# Fitting a helical minibinder to a cold-shock domain protein

A surface that mixes exposed aromatic rings with charged side chains sets a binder two tasks at once: covering the nonpolar patches, and leaving the neighboring charges with either water or a suitable partner. The cold-shock DNA-binding domain protein from Hirschia presented such a surface.

Target sequence: MEQGSNEATNNEVPKVSISGRVKWFDSVKGFGFIIPDDGLDGQEALLHISILREFGVEQVVEGMLISCDVVKRERGYQVTEVKSLEGGEVVVAPVNAEREAVLIKWFNRTKGYGFVHRVGEVEDIFLHMVTLRKAGLEEAEPGQKVWVTIGKGPKGSYVVDASLEP

The starting binder was a chain of 90 residues in three helices: NSEEEREEYYRKELEMAKIEYAGLYEFREIMGADNAGVLLTAAVKMSYLIQVLDEIIENAPPEIREEAKKLKEEYLEGLFDTVMEARALQ

Predicted structure:
Amino acid sequence: MEQGSNEATNNEVPKVSISGRVKWFDSVKGFGFIIPDDGLDGQEALLHISILREFGVEQVVEGMLISCDVVKRERGYQVTEVKSLEGGEVVVAPVNAEREAVLIKWFNRTKGYGFVHRVGEVEDIFLHMVTLRKAGLEEAEPGQKVWVTIGKGPKGSYVVDASLEP
Amino acid sequence: NSEEEREEYYRKELEMAKIEYAGLYEFREIMGADNAGVLLTAAVKMSYLIQVLDEIIENAPPEIREEAKKLKEEYLEGLFDTVMEARALQ
Repeated sequence: MEQGSNEATNNEVPKVSISGRVKWFDSVKGFGFIIPDDGLDGQEALLHISILREFGVEQVVEGMLISCDVVKRERGYQVTEVKSLEGGEVVVAPVNAEREAVLIKWFNRTKGYGFVHRVGEVEDIFLHMVTLRKAGLEEAEPGQKVWVTIGKGPKGSYVVDASLEP
Repeated sequence: NSEEEREEYYRKELEMAKIEYAGLYEFREIMGADNAGVLLTAAVKMSYLIQVLDEIIENAPPEIREEAKKLKEEYLEGLFDTVMEARALQ
């Protein structure tokens, strides 16, 4: 008569429960990684701050013991639920790079990006809309001054972070 | 009326988040998708957008909240992919 399964299983993504430790977590970036004690073929699992907040915490630090559920993604594992957290005592404050003044050259709200330039210079520096939103800028107008940190990529410079204050 | 103003506000916020997210893929192409610094910068911005979606999920009217939940799942996967691409370049 019977075989192993009498009914269709749920079509949920398979979850794996693990225990491990926080490898690192950057509260400014809002994500980090878990090293499992065992399993996952030694692969790390990405933990985003939104998952921590569902558990009721705002941050974790390196070395904390964590129990969580993870799912397999194409390139590794991702935490879907934190079940417990213990330990961890070290708090590391981020050190910001010095900001410099730039002026908005143009910004296209439909594309979600634009460019800035340093005062008196012509180099285009890429600016993404989310950076303006995080800085509290509701509208970006040509000539508006903002204070930024700048990263250098192979195809030019881009704004990493922005502020309305120096 | 204040409920219509609230709905209009969160509808605009959600549509902005979509534009911002798509713009992060343009950022990667424009500045160099084969560079770990560029990819990590995009990942940090995706991470922030997921937090914006959390605010919408917490505060918006039901239909907008449900749409934001679906986007959050997508953006979490996009964040994961971007971070892992950057790590592979390091």

In each round, a script made substitutions in the working design, the best one found up to that point. All structures and binding outcomes described here were predicted by computation, and none was measured.

## Round 1: Y48W

Binder Y48, in helix 2, lay against target V130, R133 and K134. With tryptophan in its place, predicted binding was stronger, and Y48W entered the working design.

W48 touched target V130, T131 and K134 and formed a hydrogen bond to the backbone of V28. Binder K45 also gained a hydrogen bond to the target backbone at V159, while binder A43 left target F31. The larger indole probably helped by offering both a broad nonpolar face and an NH within reach of a backbone carbonyl.

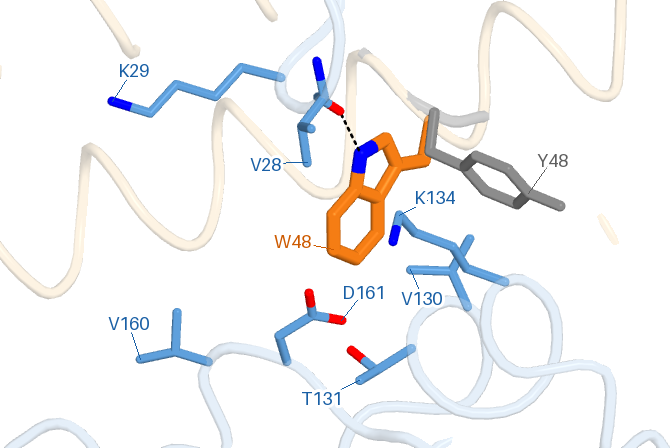
Y48W is shown with the old side chain in gray, the new one in orange, and target residues including V28, V130, T131 and K134 in blue. In every panel, a dashed line is a polar contact in that particular model; only those that persist from model to model count as bonds in the text.

## Round 2: M84E

Glutamate replaced binder M84, a helix 3 residue resting on target F33 and R75. Computed binding was essentially unchanged, and methionine stayed.

E84 kept contact with R75 but lost F33. Although the substitution put a negative charge beside an arginine, no salt bridge appeared, which may explain the lack of benefit.

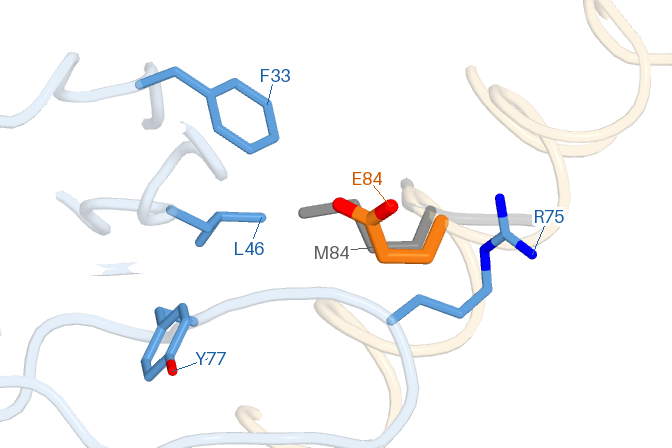
M84E is shown beside target F33, L46, R75 and Y77.

## Round 3: F80K

Binder F80, in helix 3, sat among target L46, R73, R75, G76, Y77 and Q78. Changing it to lysine was expected to reduce affinity, and the variant was set aside.

The variant could not be placed reliably on the target, so its contacts were unknown. Plausibly, lysine both removed a broad packing surface and brought a positive charge too near the target arginines.

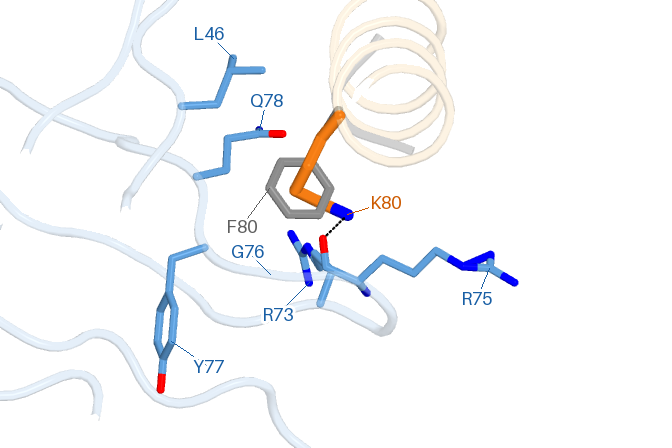
F80K is shown among target L46, R73, R75, G76, Y77 and Q78.

## Round 4: M84W

Binder M84, still against target F33 and R75, was changed to tryptophan. The two designs were about level by the score, so the working design stood.

W84 touched target R75 and G76 but not F33, and binder L76 lost its backbone hydrogen bond to target Q78. The extra bulk seemed to exchange contacts without a net gain.

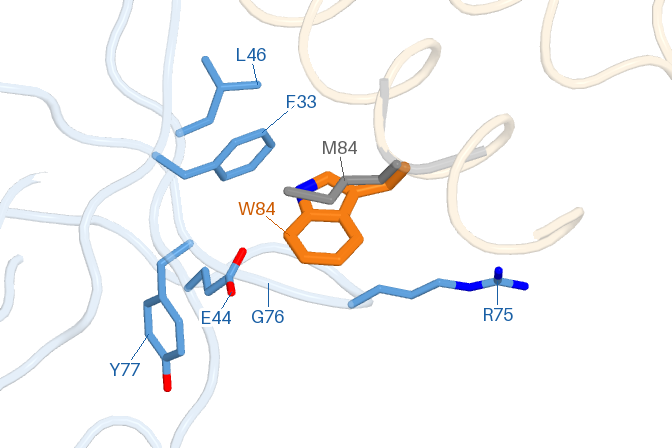
M84W is shown with target F33, R75, G76 and their neighbors.

## Round 5: A88G

Glycine replaced binder A88, which lay near the end of helix 3 with no persistent target contact. Predicted binding held steady, and alanine was retained.

G88 likewise found no lasting partner. Glycine usually destabilizes a helix, but the cost was probably small so close to the end of the chain.

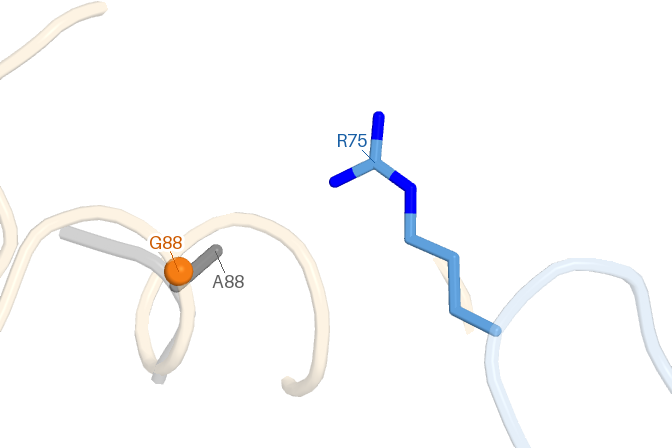
A88G is shown with target R75.

## Round 6: L76F+L79F

Two leucines in binder helix 3 became phenylalanines. L76 had touched target H48 and made a hydrogen bond through its own backbone to Q78, while L79 had rested on target F31 and H48. Computed binding went up, and both substitutions were carried forward.

F76 lay against target H48 and Q78 without the hydrogen bond, and F79 covered target F31, L46 and H48. Binder M84 also reached L46, while losses included the salt bridge from binder K72 to target E54. The larger rings probably covered this aromatic, largely nonpolar patch more fully, although the round could not divide the credit between them.

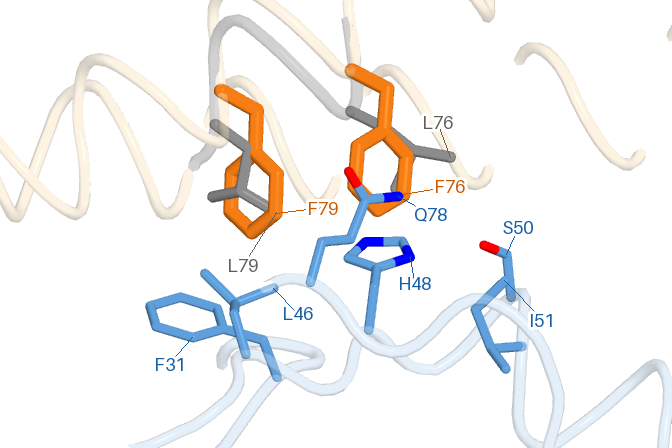
L76F+L79F is shown with target residues including F31, L46, H48 and Q78.

## Round 7: I30L

Binder I30, in helix 1, leaned on target Y113 and F126. Exchanging it for leucine made no appreciable difference to predicted binding, and the substitution was not kept.

L30 met the same aromatic residues, suggesting that this contact was indifferent to where the side chain branched.

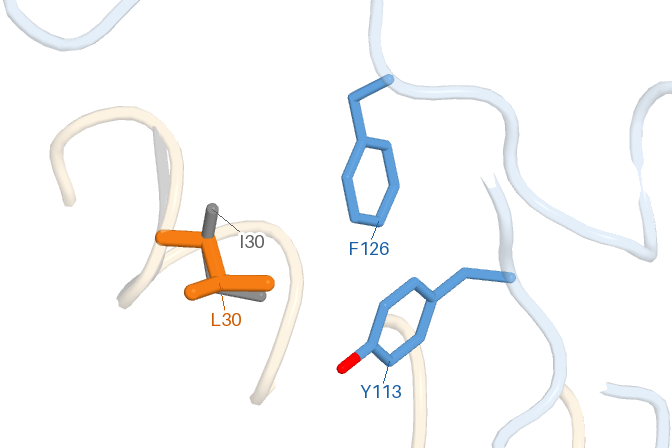
I30L is shown beside target Y113 and F126.

## Round 8: Y9R

Arginine replaced binder Y9, a helix 1 residue with no consistent partner on the target. Predicted binding was much stronger, and Y9R joined the working design.

R9 only grazed target K134, but the binder settled into a different pose. Binder W48 gained contact with target G112, binder Q51 with target V130, and binder E55 with target K134, while binder K45 left target H128. The contacts of R9 itself did not explain so large a gain, which may have come from the reseating of helix 2.

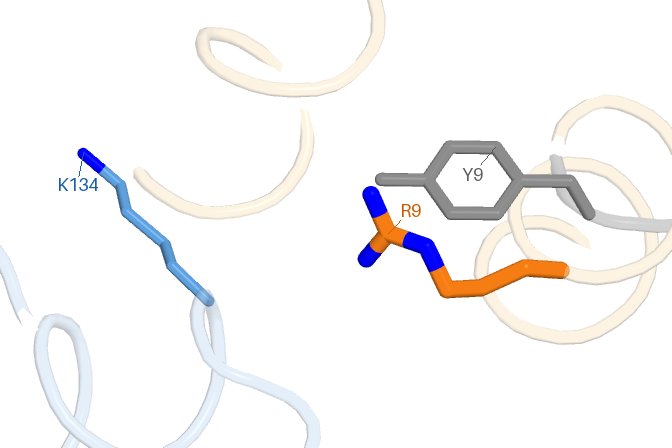
Y9R is shown with target K134.

## Round 9: M84R

Binder M84, which lay on target F33 and R75, was next changed to arginine. Computed binding went down sharply, and the variant was discarded.

R84 touched only R75, and the pose moved. Binder W48 lost target G112 and H128, and binder Q51 lost target V130, while helix 1 gained contacts. Glutamate and tryptophan had also given up F33 without penalty, albeit in an earlier design, so repulsion between R84 and target R75 was the likelier cause.

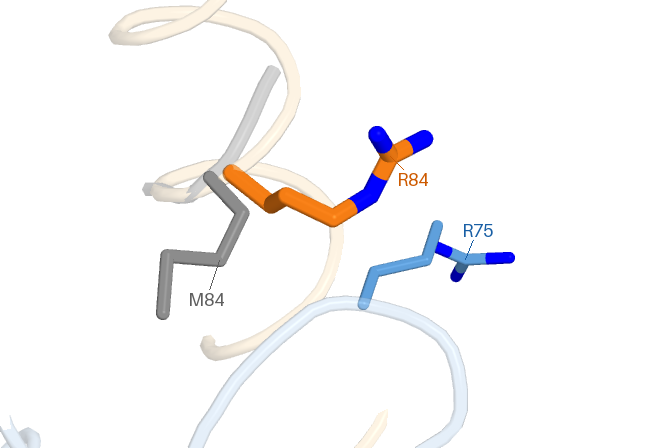
M84R is shown with target R75, the old binder superposed on the new pose.

## Round 10: F76L

Binder F76, in contact with target H48 and Q78, was returned to leucine. The result was far inferior by the score, and phenylalanine remained.

L76 touched H48 and recovered its backbone hydrogen bond to Q78, but the binder shifted, and its W48 and Q51 lost the same contacts as in round 9. This reversal isolated position 76: in this design, the ring appeared to hold the pose better than leucine and the hydrogen bond could.

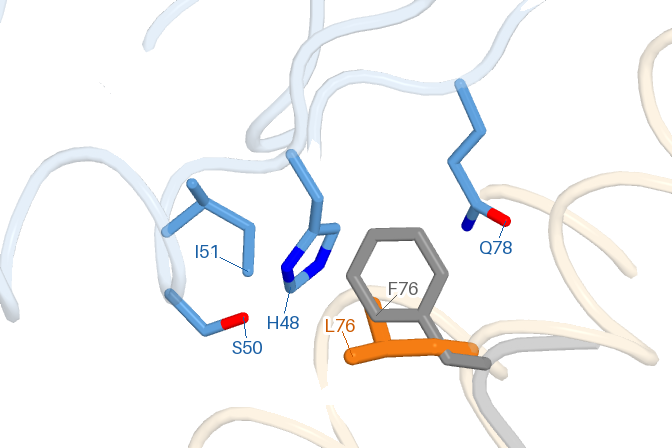
F76L is shown with target H48, S50, I51 and Q78, the old binder superposed on the new pose.

## Round 11: E13L+E85P

Leucine replaced binder E13, which only brushed target R133 from helix 1, and proline replaced binder E85, which formed a salt bridge from helix 3 to target R75. Together they were expected to reduce affinity greatly, and neither was kept.

No dependable model of the complex emerged. Proline lacks the backbone NH that a helix needs and may have distorted helix 3, while both substitutions removed an acid near a target arginine. Their effects could not be separated.

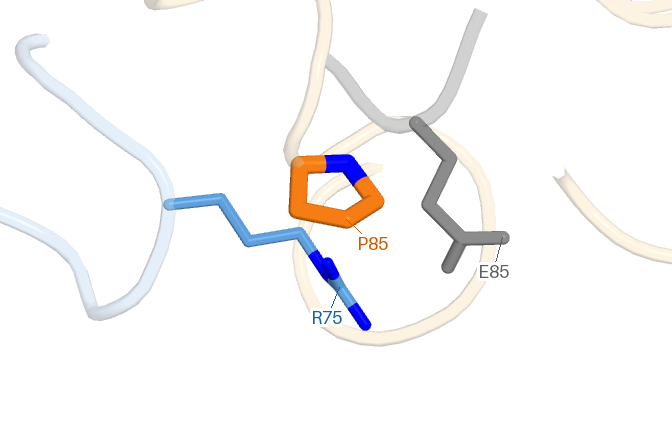
E85P is shown with target R75, the variant superposed on the earlier design's pose.

## Round 12: F79T+M84Q

Binder F79, covering target F31, L46 and H48, became threonine, and binder M84, on target F33 and R75, became glutamine. Predicted binding was much weaker, leaving the working design unchanged.

T79 made no lasting contact, whereas Q84 touched R75 and formed a hydrogen bond to its backbone. The pose shifted, again at the expense of binder W48 and Q51. Because position 84 had earlier tolerated a polar residue, loss of the ring at 79 was the more plausible cause, though neither substitution was tested alone.

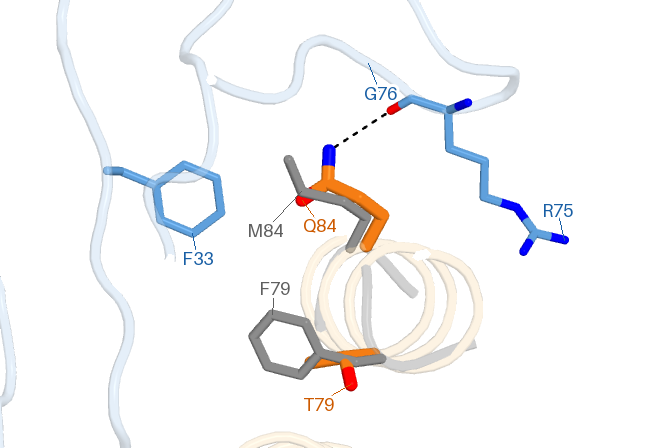
F79T+M84Q is shown with target F33, R75 and G76, the old binder superposed on the new pose.

## Round 13: I50E

Glutamate replaced binder I50, which rested on target H48 from helix 2. Computed binding fell steeply, so isoleucine stayed.

E50 still touched H48, but the binder moved, bringing its E20 onto target H128 and M129 and drawing its W48 away from target G112 and H128. The likely cost was partial burial of a carboxylate with no salt bridge or hydrogen bond in return.

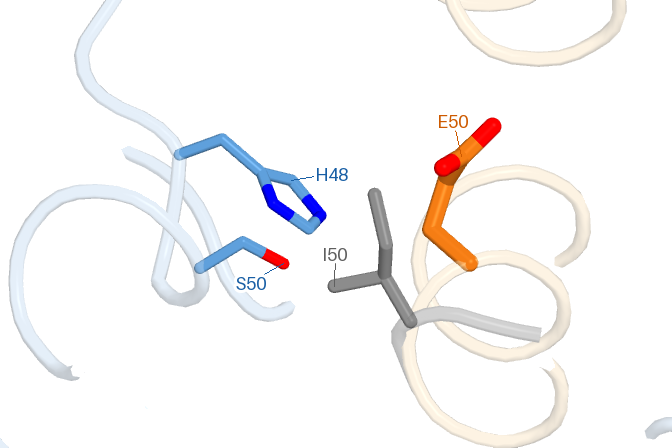
I50E is shown beside target H48 and S50.

## Round 14: W48E

Binder W48 now lay against target G112, H128, M129 and V130, keeping its hydrogen bond to the V28 backbone. The glutamate variant was far inferior by the score and was dropped.

In an altered pose, E48 touched target V130 and formed a salt bridge with K134. An ion pair, which must compete with water, apparently could not repay the loss of the indole's packing and hydrogen bond.

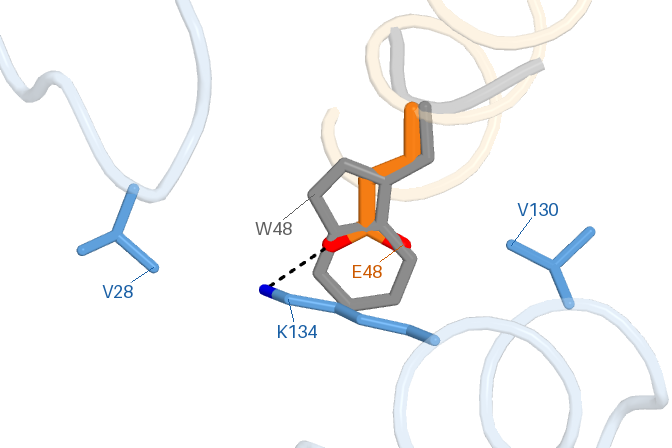
W48E is shown with target V28, V130 and K134, the old binder superposed on the new pose.

## Round 15: W48Y

Binder W48, spanning target V28, G112 and H128 through V130, was returned to the original tyrosine. Predicted binding was weaker, and tryptophan was retained.

The pose shifted, Y48 made only glancing contact with target H128, and binder E55 left target K134. The penalty was smaller than with glutamate, suggesting that an aromatic ring helped but that the indole's size and NH fitted best.

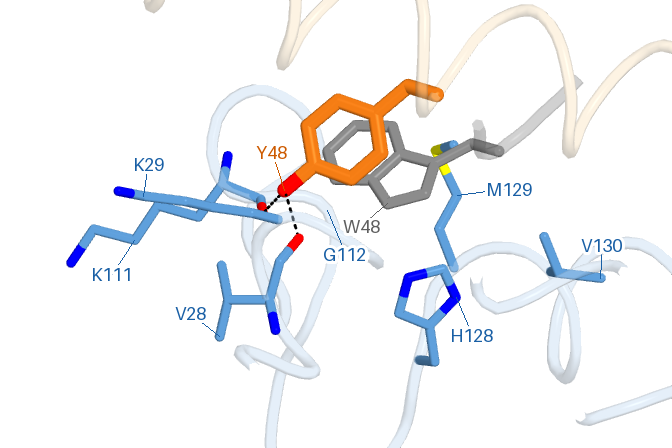
W48Y is shown with target residues including V28, G112, H128, M129 and V130.

## The final design and what the target favored

The best design carried Y9R+Y48W+L76F+L79F. Its predicted binding was much stronger than that of the starting binder, and its interface was modelled with confidence.

Final sequence: NSEEEREERYRKELEMAKIEYAGLYEFREIMGADNAGVLLTAAVKMSWLIQVLDEIIENAPPEIREEAKKLKEEYFEGFFDTVMEARALQ

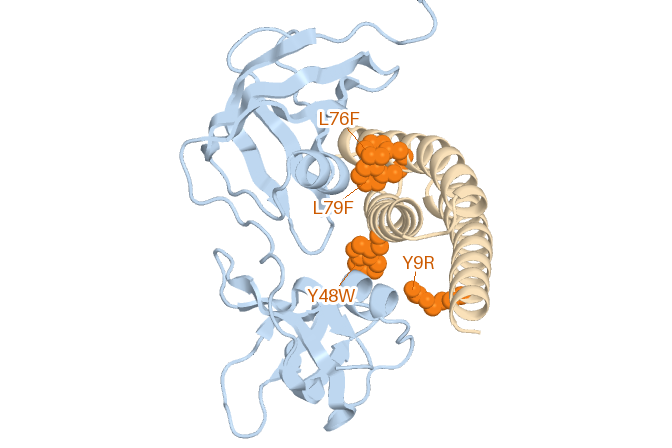
The whole final complex is shown with the target in pale blue, the binder in pale orange, and side chains that differ from the start as orange spheres.

The predictions favored an interface carried by binder helices 2 and 3. Helix 2 did best with tryptophan at 48, linking the target's V28 backbone to the patch around H128 and V130, and with nonpolar I50 against target H48. Binder S47 and Q51 supplied hydrogen bonds alongside them. On helix 3, phenylalanines at 76, 79 and 80 were favored over the target surface formed by F31, L46, H48 and Q78.

Around this core, binder E20, E85 and R87 paired with target R133, R75 and E44, respectively. Arginine was strongly preferred to tyrosine at binder position 9, apparently for indirect reasons. Modest changes at binder positions 30 and 88 were tolerated when tried, as were glutamate and tryptophan at 84.

The predictions disfavored glutamate at binder positions 48 and 50, positive charge at 80 or 84 beside target R75, and smaller side chains at 48 or 76. Less certainly, since each came with a second substitution, they also argued against a small polar residue at 79 and proline within helix 3.